# Fitting an antibody Fv to a YcgL domain

A loop arginine, with acidic and hydrophobic residues nearby, marks this site on the YcgL domain-containing protein M5M_18135. Every structure and outcome here is a computed prediction, not a laboratory measurement.

Target sequence: MTDAIKYLCDIYRSPKDGDMYLYVLKSDGLSRVPEALTARFGQPKHVMTLLLREGRKLARVDVEKVKAALDSQGFYLQLPPPKDDYMTDINKHNSKLM

Starting binder: VH: QVQLQESGPGLVKPSETLSLTCTVSGFSISDNQLHWVRQAPGKGLEWLGVIPLLGLASYNTPFTSRLTISVDTSKNQFSLKLSSVTAADTAVYYCARLGSLALSHWGQGTLVTVSS VL: EIVLTQSPDFQSVTPKEKVTITCRASQSVGNKLHWYQQKPDQSPKLLIKHASELLSGIPSRFSGSGSGTDFTLTINSLEAEDAATYYCQQGKRSRPTFGQGTKLEIK

The predicted pose of the binder on its target:
């Protein structure tokens, strides 16, 4: 159960950029987010609380990258996907890209 | 292997701009927080600023008007410019990487002397 | 701003003695308190993270304790190479702050 409890996350959406999300550990909240990034993100709107378990899939984010960022800096910033070409390129190149 | 190395001129004249570069290897700048910290001779550690993502630097309050921190992700380089320097800016300047919520890896530091 | 106050500022110590250095935070930092060692002419080196977690390769004579606002770094049986300046740093907020440092010298 240590791994399951360790990654209990709150997910926030930016009111300034609706495709931008912040993942934080619920225990830390937003305390680890640098001020300049908080200013860019705006007042965060809570979207959900999510437990990141081994094998869990997220539509646009690599769960292991989220865990690594939470471990190292206490937040993960999900940026909007690159416009259009990313999924097309992945389909053409198989598994070369993430 | 994580490595950080500061570089830049060791001597800067008063009123000019101090300019330093931190070159990193063993990790990607885009996935990491990098900090600048300085230490005047015989004094303690003074945090200058951080650049986490999107080129969005945060600065220690006394430096907000003089300090610019930037990143070049293609070169794995993290830079500092401090304008209008005085003798009070003489210090060893360190770049450091955040890991496990601590400054886990430090460069060797580079001494910058501000003198006429 | 979270202010960290270390005690003492300076201590002259004899090898083999037990050394205790304290760090007090102006507000609670939970366990987000880290200790660094800086030997003369070297960069700081992380010794202890999260109040009590010793980093790999750090001698077991070093230990940390505390939570909230009061923290202690202990060196059991000091060795000559431990002559250095020690800093605490809070990691509760994204902006780190450091204690003023504690310089240890060998008698």
């Amino acid at each position: 159960m240590t791994d399951a409890i360790k990654y209990l996350c709150d997910i926030y959406r930016s009111p300034k950029d609706g495709d931008m999300y912040l993942y934080v550990l619920k225990s830390d909240g937003l305390s680890r987010v640098p001020e300049a990034l908080t200013a860019r993100f705006g007042q965060p709107k809570h979207v959900m609380t999510l437990l990141l378990r081994e094998g869990r899939k997220l539509a646009r984010v690599d769960v292991e990258k989220v865990k690594a960022a939470l471990d190292s800096q206490g937040f993960y910033l999900q940026l909007p996907p690159p416009k259009d070409d990313y999924m097309t390129d992945i389909n053409k190149h198989n598994s070369k890209l993430m | 292997q994580v490595q950080l190395q500061e570089s830049g001129p060791g001597l800067v004249k008063p009123s000019e701009t101090l300019s330093l570069t931190c070159t990193v290897s063993g990790f990607s700048i885009s996935d990491n927080q990098l900090h600048w910290v300085r230490q005047a001779p015989g004094k303690g550690l003074e945090w200058l600023g951080v650049i986490p993502l999107l080129g969005l630097a945060s600065y220690n309050t006394p430096f907000t008007s003089r300090l610019t921190i930037s990143v070049d992700t293609s070169k794995n380089q993290f830079s500092l410019k401090l304008s209008s320097v005085t003798a009070a800016d003489t210090a060893v300047y360190y770049c450091a990487r955040l890991g496990s919520l601590a400054l886990s890896h430090w460069g060797q530091g580079t001494l910058v002397t501000v003198s006429s | 701003e979270i202010v960290l106050t270390q005690s003492p500022d300076f201590q002259s110590v004899t090898p083999k003695e037990k050394v205790t250095i304290t760090c007090r935070a102006s507000q609670s930092v939970g366990n987000k308190l880290h200790w660094y060692q800086q030997k003369p002419d070297q960069s700081p080196k992380l010794l202890i993270k999260h109040a009590s977690e010793l980093l790999s390769g750090i001698p077991s004579r070093f230990s940390g304790s505390g939570s909230g606002t009061d923290f202690t770094l202990t060196i059991n049986s000091l060795e000559a190479e431990d002559a250095a300046t020690y800093y605490c740093q809070q990691g509760k907020r994204s902006r780190p702050t450091f204690g003023q440092g504690t310089k240890l010298e060998i008698k």

Residues are numbered sequentially along each chain, not by an antibody scheme. At the start, the light chain meets target Asp28, Ser31, Arg32 and Pro34, while the heavy chain covers residues around target Leu37, Gln73 and Leu77. Each candidate is built from the incumbent, the best design so far, and compared with it.

## Candidate 1

How would light-chain Gly91→Ser and Arg93→Leu change engagement with the target?

Result: Predicted engagement strengthens, and this becomes the incumbent. Both CDR-L3 positions hydrogen-bond to target Arg32 through their backbones, before and after, so the contacts don't explain the gain. Removing a positive charge near that arginine may help.

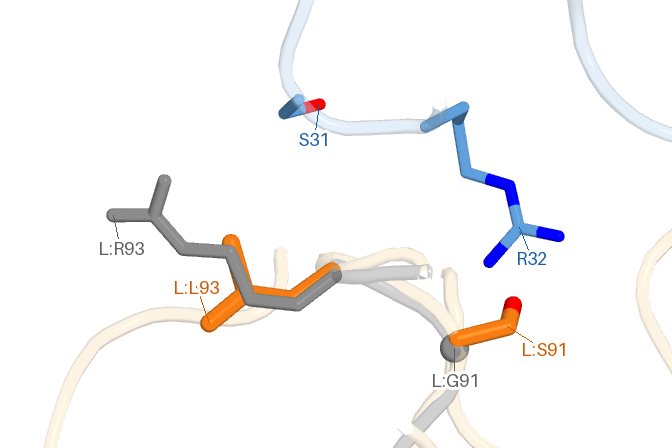
Light-chain Gly91→Ser and Arg93→Leu, with old side chains gray, new ones orange, and target Ser31 and Arg32 blue. Dashes in these pictures mark polar contacts in a single prediction; a bond that most other predictions lack is treated as absent in the text.

## Candidate 2

Is heavy-chain Leu54→Phe with Ser58→Ala an upgrade over the incumbent?

Result: No, it's a predicted downgrade. In CDR-H2, Phe54 touches target Leu77 and Leu79 just as leucine does. Ala58 lacks serine's hydroxyl and loses the hydrogen bond to the target's Ala36 backbone, a plausible cost.

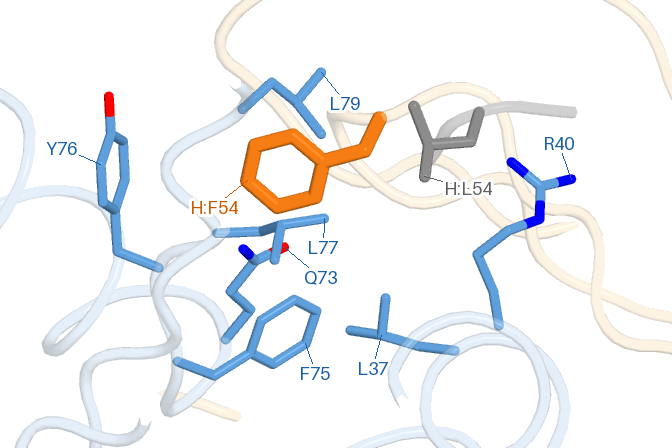
Heavy-chain Leu54→Phe with target residues including Leu77 and Leu79.

## Candidate 3

With heavy-chain Asn32→Asp and light-chain Arg95→Lys, is binding increased, decreased or unchanged?

Result: About unchanged in the prediction, so the incumbent stays. Neither position holds a steady target contact before or after, which probably explains the indifference.

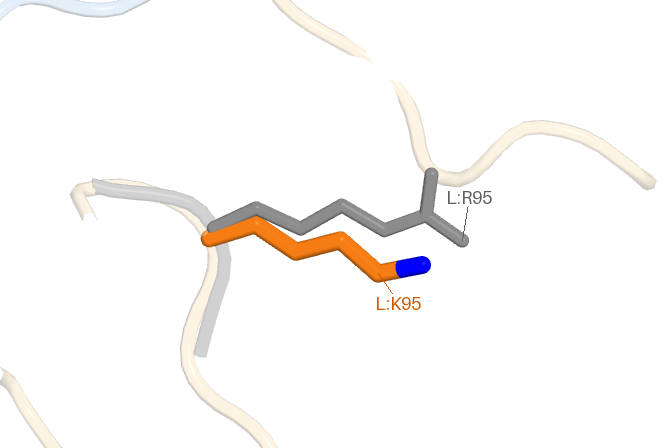
Light-chain Arg95→Lys, with no target residue near enough to draw.

## Candidate 4

Does heavy-chain Leu53→Phe with Leu56→Asp represent an improvement in binding?

Result: No, a computed regression. Phe53 keeps target Leu77 and adds Leu37, while Asp56 trades packing against target Ala36, Leu37 and Arg40 for a salt bridge to that arginine. The binder shifts, and heavy-chain Leu54 loses target Leu77. A charge seems a poor substitute for hydrophobic cover here.

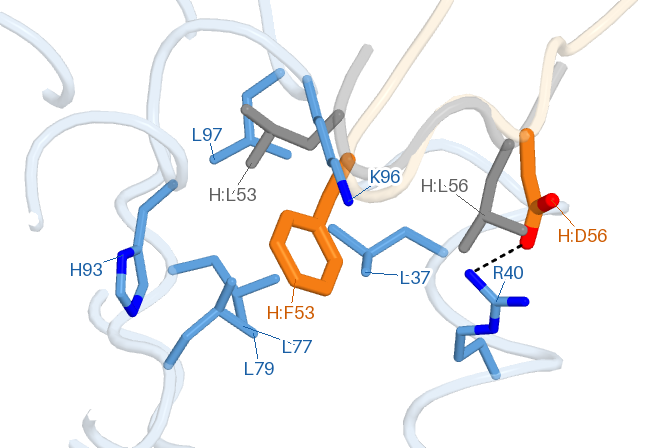
Heavy-chain Leu53→Phe and Leu56→Asp near target Leu37, Arg40 and Leu77.

## Candidate 5

Would heavy-chain Gln33→His with Pro52→Tyr make binding weaker or stronger?

Result: Far weaker, the prediction suggests. In the incumbent, Gln33 rests against target Gln73 and Pro52 against target Pro34. The candidate cannot be placed reliably, so crowding by the larger rings is only a guess.

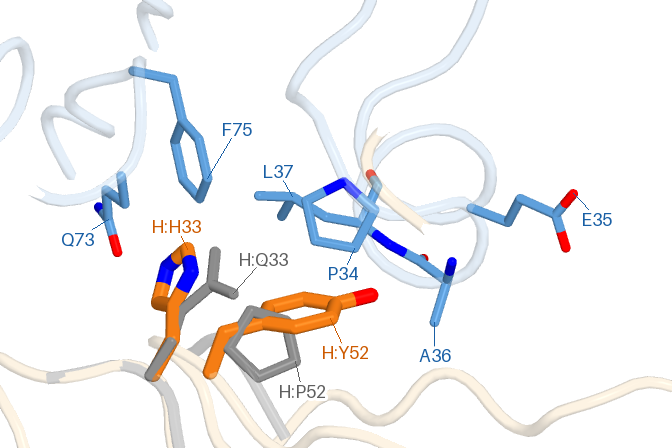
Heavy-chain Gln33→His and Pro52→Tyr, overlaid on the incumbent's pose near target Pro34 and Gln73.

## Candidate 6

How would heavy-chain Ser58→Asp and light-chain Ser94→Asp change engagement?

Result: Modelled engagement weakens sharply, and no dependable pose emerges. The incumbent's Ser58 bonds to the target's Ala36 backbone, while its Ser94 bonds to target Ser31 and lies against Arg32 and Pro34. Two new carboxylates near target Glu35 may be repelled.

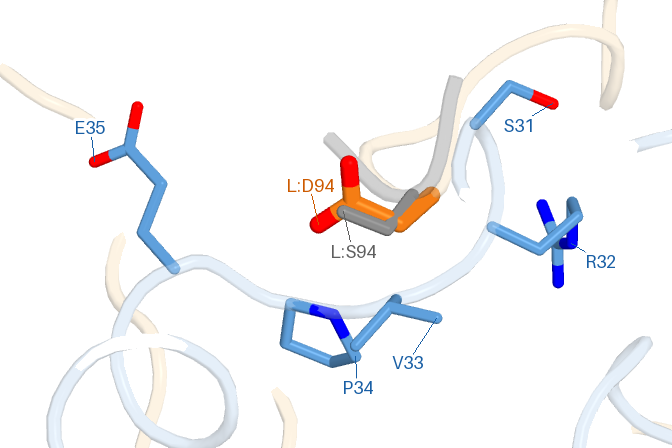
Light-chain Ser94→Asp beside target Ser31 through Glu35.

## Candidate 7

Is heavy-chain Ser58→Asp with Gly99→Leu an upgrade?

Result: No, it's a modelled downgrade. Asp58 gives up the bond to target Ala36, meets Pro34 and sits near the like-charged Glu35. In CDR-H3, Leu99 only grazes target Ser72, as glycine does. The pose moves and heavy-chain Leu54 leaves target Leu77 and Leu79, so repulsion and lost packing may both contribute.

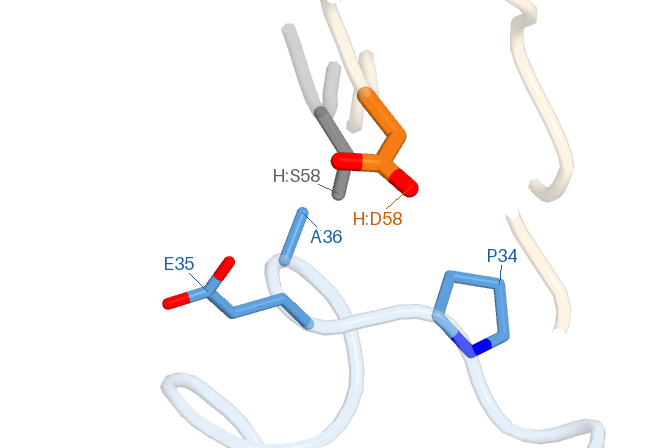
Heavy-chain Ser58→Asp beside target Pro34, Glu35 and Ala36.

## Candidate 8

With heavy-chain Pro52→Phe and Gly99→Leu, is binding increased, decreased or unchanged?

Result: Predicted binding is essentially unchanged, and neither mutation is kept. Phe52 extends proline's contact with target Pro34 to Ala36, Leu37 and Phe75, while position 99 still skims target Ser72. Heavy-chain Leu54 loses target Leu77, perhaps offsetting the added packing.

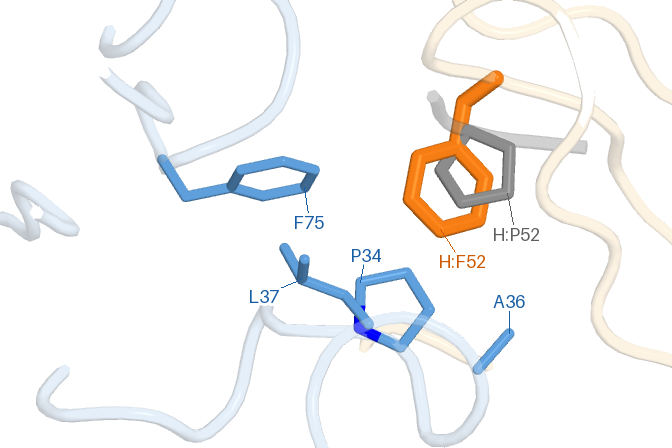
Heavy-chain Pro52→Phe with target Pro34, Ala36, Leu37 and Phe75.

## Candidate 9

Does heavy-chain Ser58→Asp with light-chain Lys32→Arg represent an improvement?

Result: Yes, a predicted improvement, and both mutations carry forward. Asp58 loses the bond to target Ala36 and merely brushes Pro34. In CDR-L1, arginine keeps lysine's salt bridge to target Asp28. Its broad guanidinium may pair better with the carboxylate, though neither mutation is tested alone.

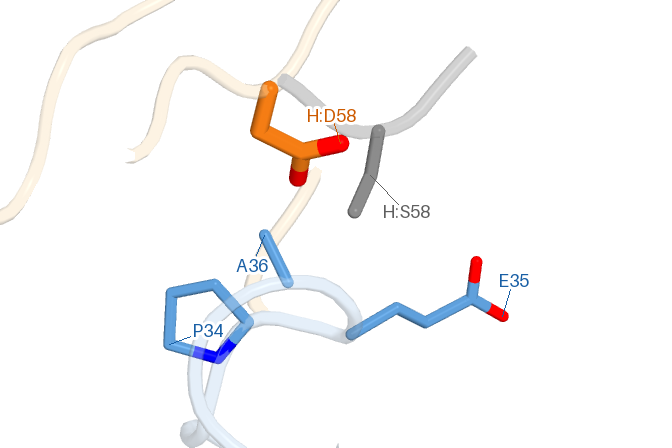
Heavy-chain Ser58→Asp with target Pro34, Glu35 and Ala36.

## Candidate 10

Would light-chain Arg32→Leu with Ser91→Arg make binding weaker or stronger?

Result: Much weaker, as computed, with no trustworthy placement. Leucine cannot keep the salt bridge to target Asp28. Arg91 puts a bulky cation where the binder's backbone meets target Arg32. Either could be responsible.

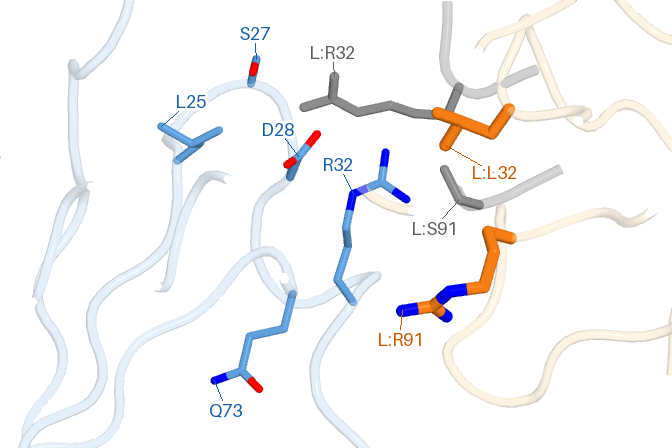
Light-chain Arg32→Leu and Ser91→Arg near target Asp28 and Arg32.

## Candidate 11

How would heavy-chain Ser30→Met and Leu98→Trp change engagement?

Result: Predicted engagement weakens greatly, and the pose is uncertain. The incumbent's Ser30 has no lasting contact, whereas its Leu98 fits against target Ser72 and Gln73. Tryptophan's bulk is therefore the likelier problem.

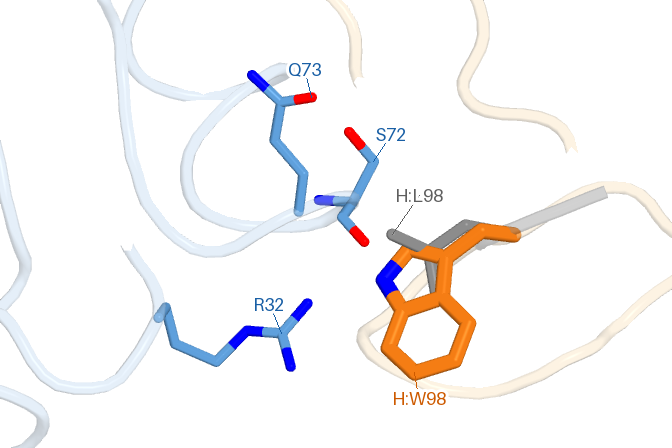
Heavy-chain Leu98→Trp, overlaid on the incumbent's pose near target Arg32, Ser72 and Gln73.

## Candidate 12

Is heavy-chain Ser30→Tyr with Gly99→Thr an upgrade?

Result: No, it's a predicted sideways move, and the incumbent stays. Position 30 still makes no steady contact, and position 99 still hardly reaches target Ser72. The larger side chains apparently find nothing new to hold.

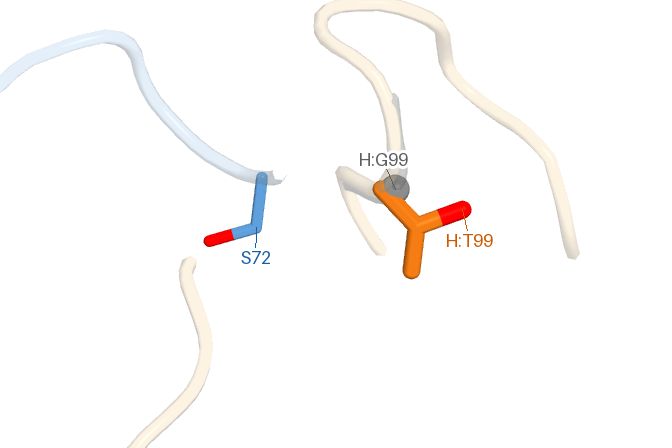
Heavy-chain Gly99→Thr beside target Ser72.

## Candidate 13

With light-chain Arg32→Lys and Ser91→Gly, is binding increased, decreased or unchanged?

Result: Decreased in the model. These reversions keep the salt bridge to target Asp28 and the backbone bond to target Arg32, though heavy-chain Asp58 now lies near the like-charged target Glu35. Arginine may anchor the binder better, or serine may steady the loop more than flexible glycine does.

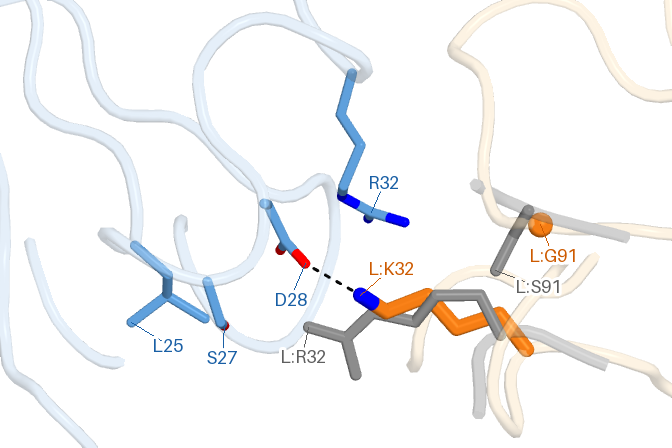
Light-chain Arg32→Lys and Ser91→Gly near target Asp28 and Arg32.

## Candidate 14

Does light-chain Ser91→Gly with Ser94→Asp represent an improvement?

Result: No, a large predicted regression. The backbone bonds to target Arg32 and Ser31 survive, and Asp94 adds contact with target Val33, but the binder shifts. Both candidates carrying Asp94 fare very poorly, suggesting that a carboxylate fits badly against this loop, although each has a second mutation.

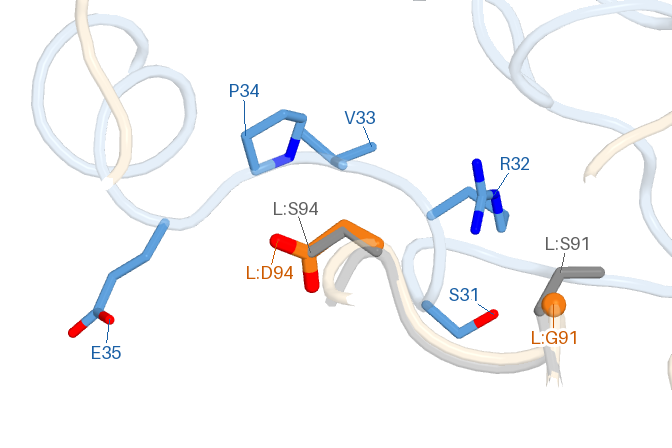
Light-chain Ser91→Gly and Ser94→Asp beside target Ser31 through Glu35.

## Candidate 15

Would heavy-chain Gly99→Tyr with light-chain Leu93→Ile make binding weaker or stronger?

Result: Weaker, according to the prediction. Tyr99 turns a glancing touch on target Ser72 into packing, and Ile93 keeps the backbone bond to target Arg32. These contacts don't account for the decline.

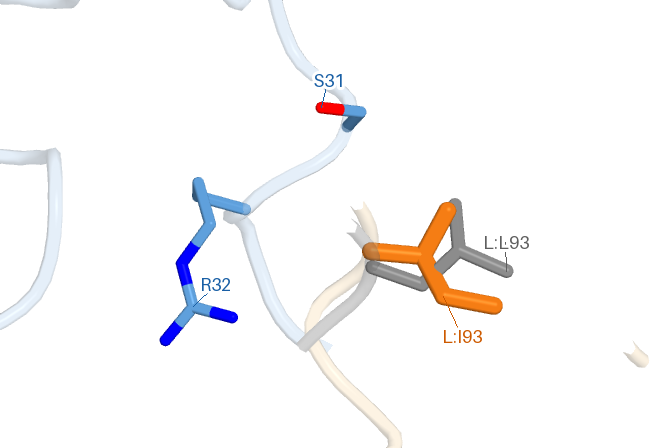
Light-chain Leu93→Ile beside target Ser31 and Arg32.

## Candidate 16

How would heavy-chain Pro52→Phe and light-chain Arg95→Lys change engagement?

Result: Computed engagement strengthens, and both mutations join the incumbent. Phe52 spreads from target Pro34 onto Ala36 and Leu37. Lys95 packs against target Glu35 and forms a salt bridge with it, where arginine makes only faint contact. Heavy-chain Asp58 also gains a bond to that glutamate's backbone, despite their like charges.

Both mutations appear earlier in neutral pairs, with other partners and before heavy-chain Asp58 and light-chain Arg32 are adopted. Lys95 may now help balance the neighboring acids.

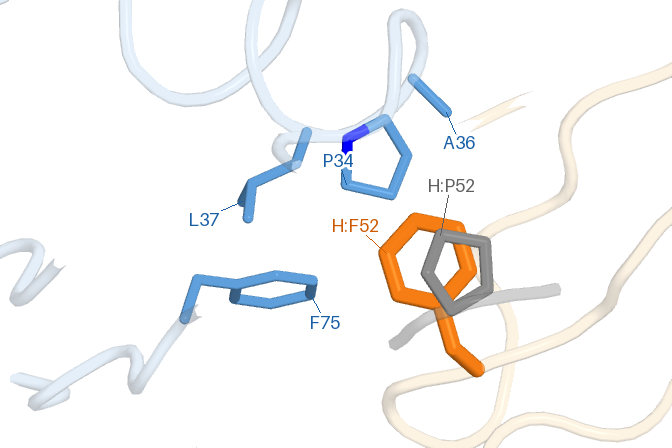
Heavy-chain Pro52→Phe near target Pro34, Ala36, Leu37 and Phe75, with the parent binder overlaid on the candidate's pose.

## Candidate 17

Is light-chain Arg32→Tyr with Lys95→Arg an upgrade?

Result: No, it's a steep predicted downgrade. Tyr32 replaces the salt bridge to target Asp28 with a hydrogen bond. Arg95 still bridges to target Glu35 but no longer packs against it, and heavy-chain Phe52 loses target Ala36. The missing charge opposite Asp28 is a likely contributor, consistent with candidate 10.

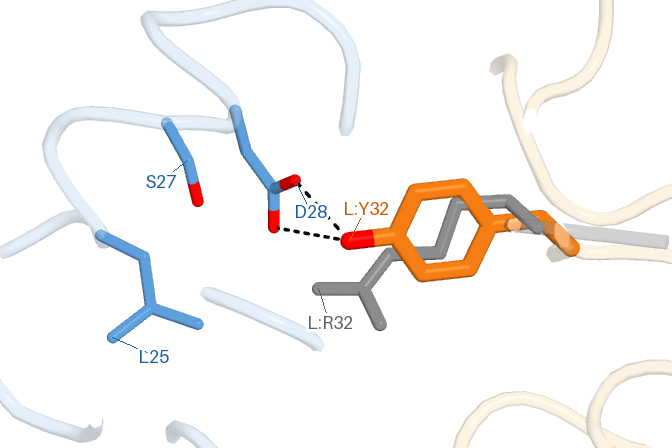
Light-chain Arg32→Tyr near target Leu25, Ser27 and Asp28.

## What does this target want from a binder?

Candidate 16 is the best design overall, predicted to bind far better than the start. It carries heavy-chain Pro52→Phe and Ser58→Asp, plus light-chain Lys32→Arg, Gly91→Ser, Arg93→Leu and Arg95→Lys.

Final binder: VH: QVQLQESGPGLVKPSETLSLTCTVSGFSISDNQLHWVRQAPGKGLEWLGVIFLLGLADYNTPFTSRLTISVDTSKNQFSLKLSSVTAADTAVYYCARLGSLALSHWGQGTLVTVSS VL: EIVLTQSPDFQSVTPKEKVTITCRASQSVGNRLHWYQQKPDQSPKLLIKHASELLSGIPSRFSGSGSGTDFTLTINSLEAEDAATYYCQQSKLSKPTFGQGTKLEIK

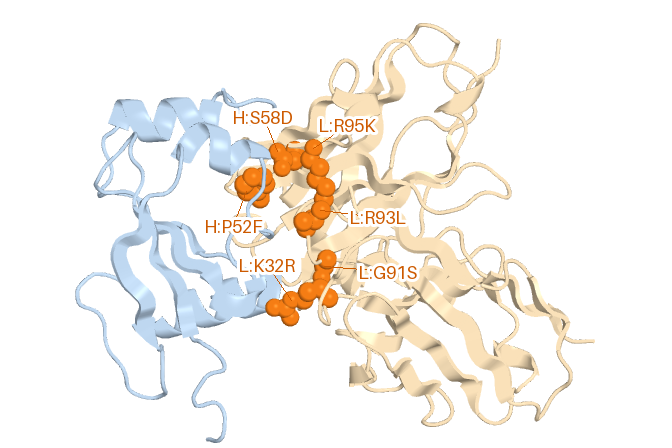
The whole final complex, with the target pale blue, the binder pale orange and side chains that differ from the start as orange spheres.

On the light chain, the predictions favor positive charges facing the target's acids: arginine at 32 for Asp28 and lysine at 95 for Glu35. Light-chain positions 91 to 94 hold target Ser31 and Arg32 through backbone hydrogen bonds, and do best with small serines at 91 and 94 and leucine at 93.

On the heavy chain, they favor hydrophobic Phe52, Leu53 and Leu56 over target Pro34, Ala36, Leu37 and Leu77. Heavy-chain Gln33, Leu98 and Leu101 surround target Gln73. Heavy-chain Asp58 can bond to the target's backbone, but its value seems to depend on its neighbors.

Designs fare worse in the predictions when they remove the charge at light-chain 32, put arginine at light-chain 91, place aspartate at light-chain 94 or heavy-chain 56, or bring tryptophan to heavy-chain 98. Enlarging heavy-chain 30 or 99 shows no benefit. Because the mutations come in pairs, each single-position preference remains an inference.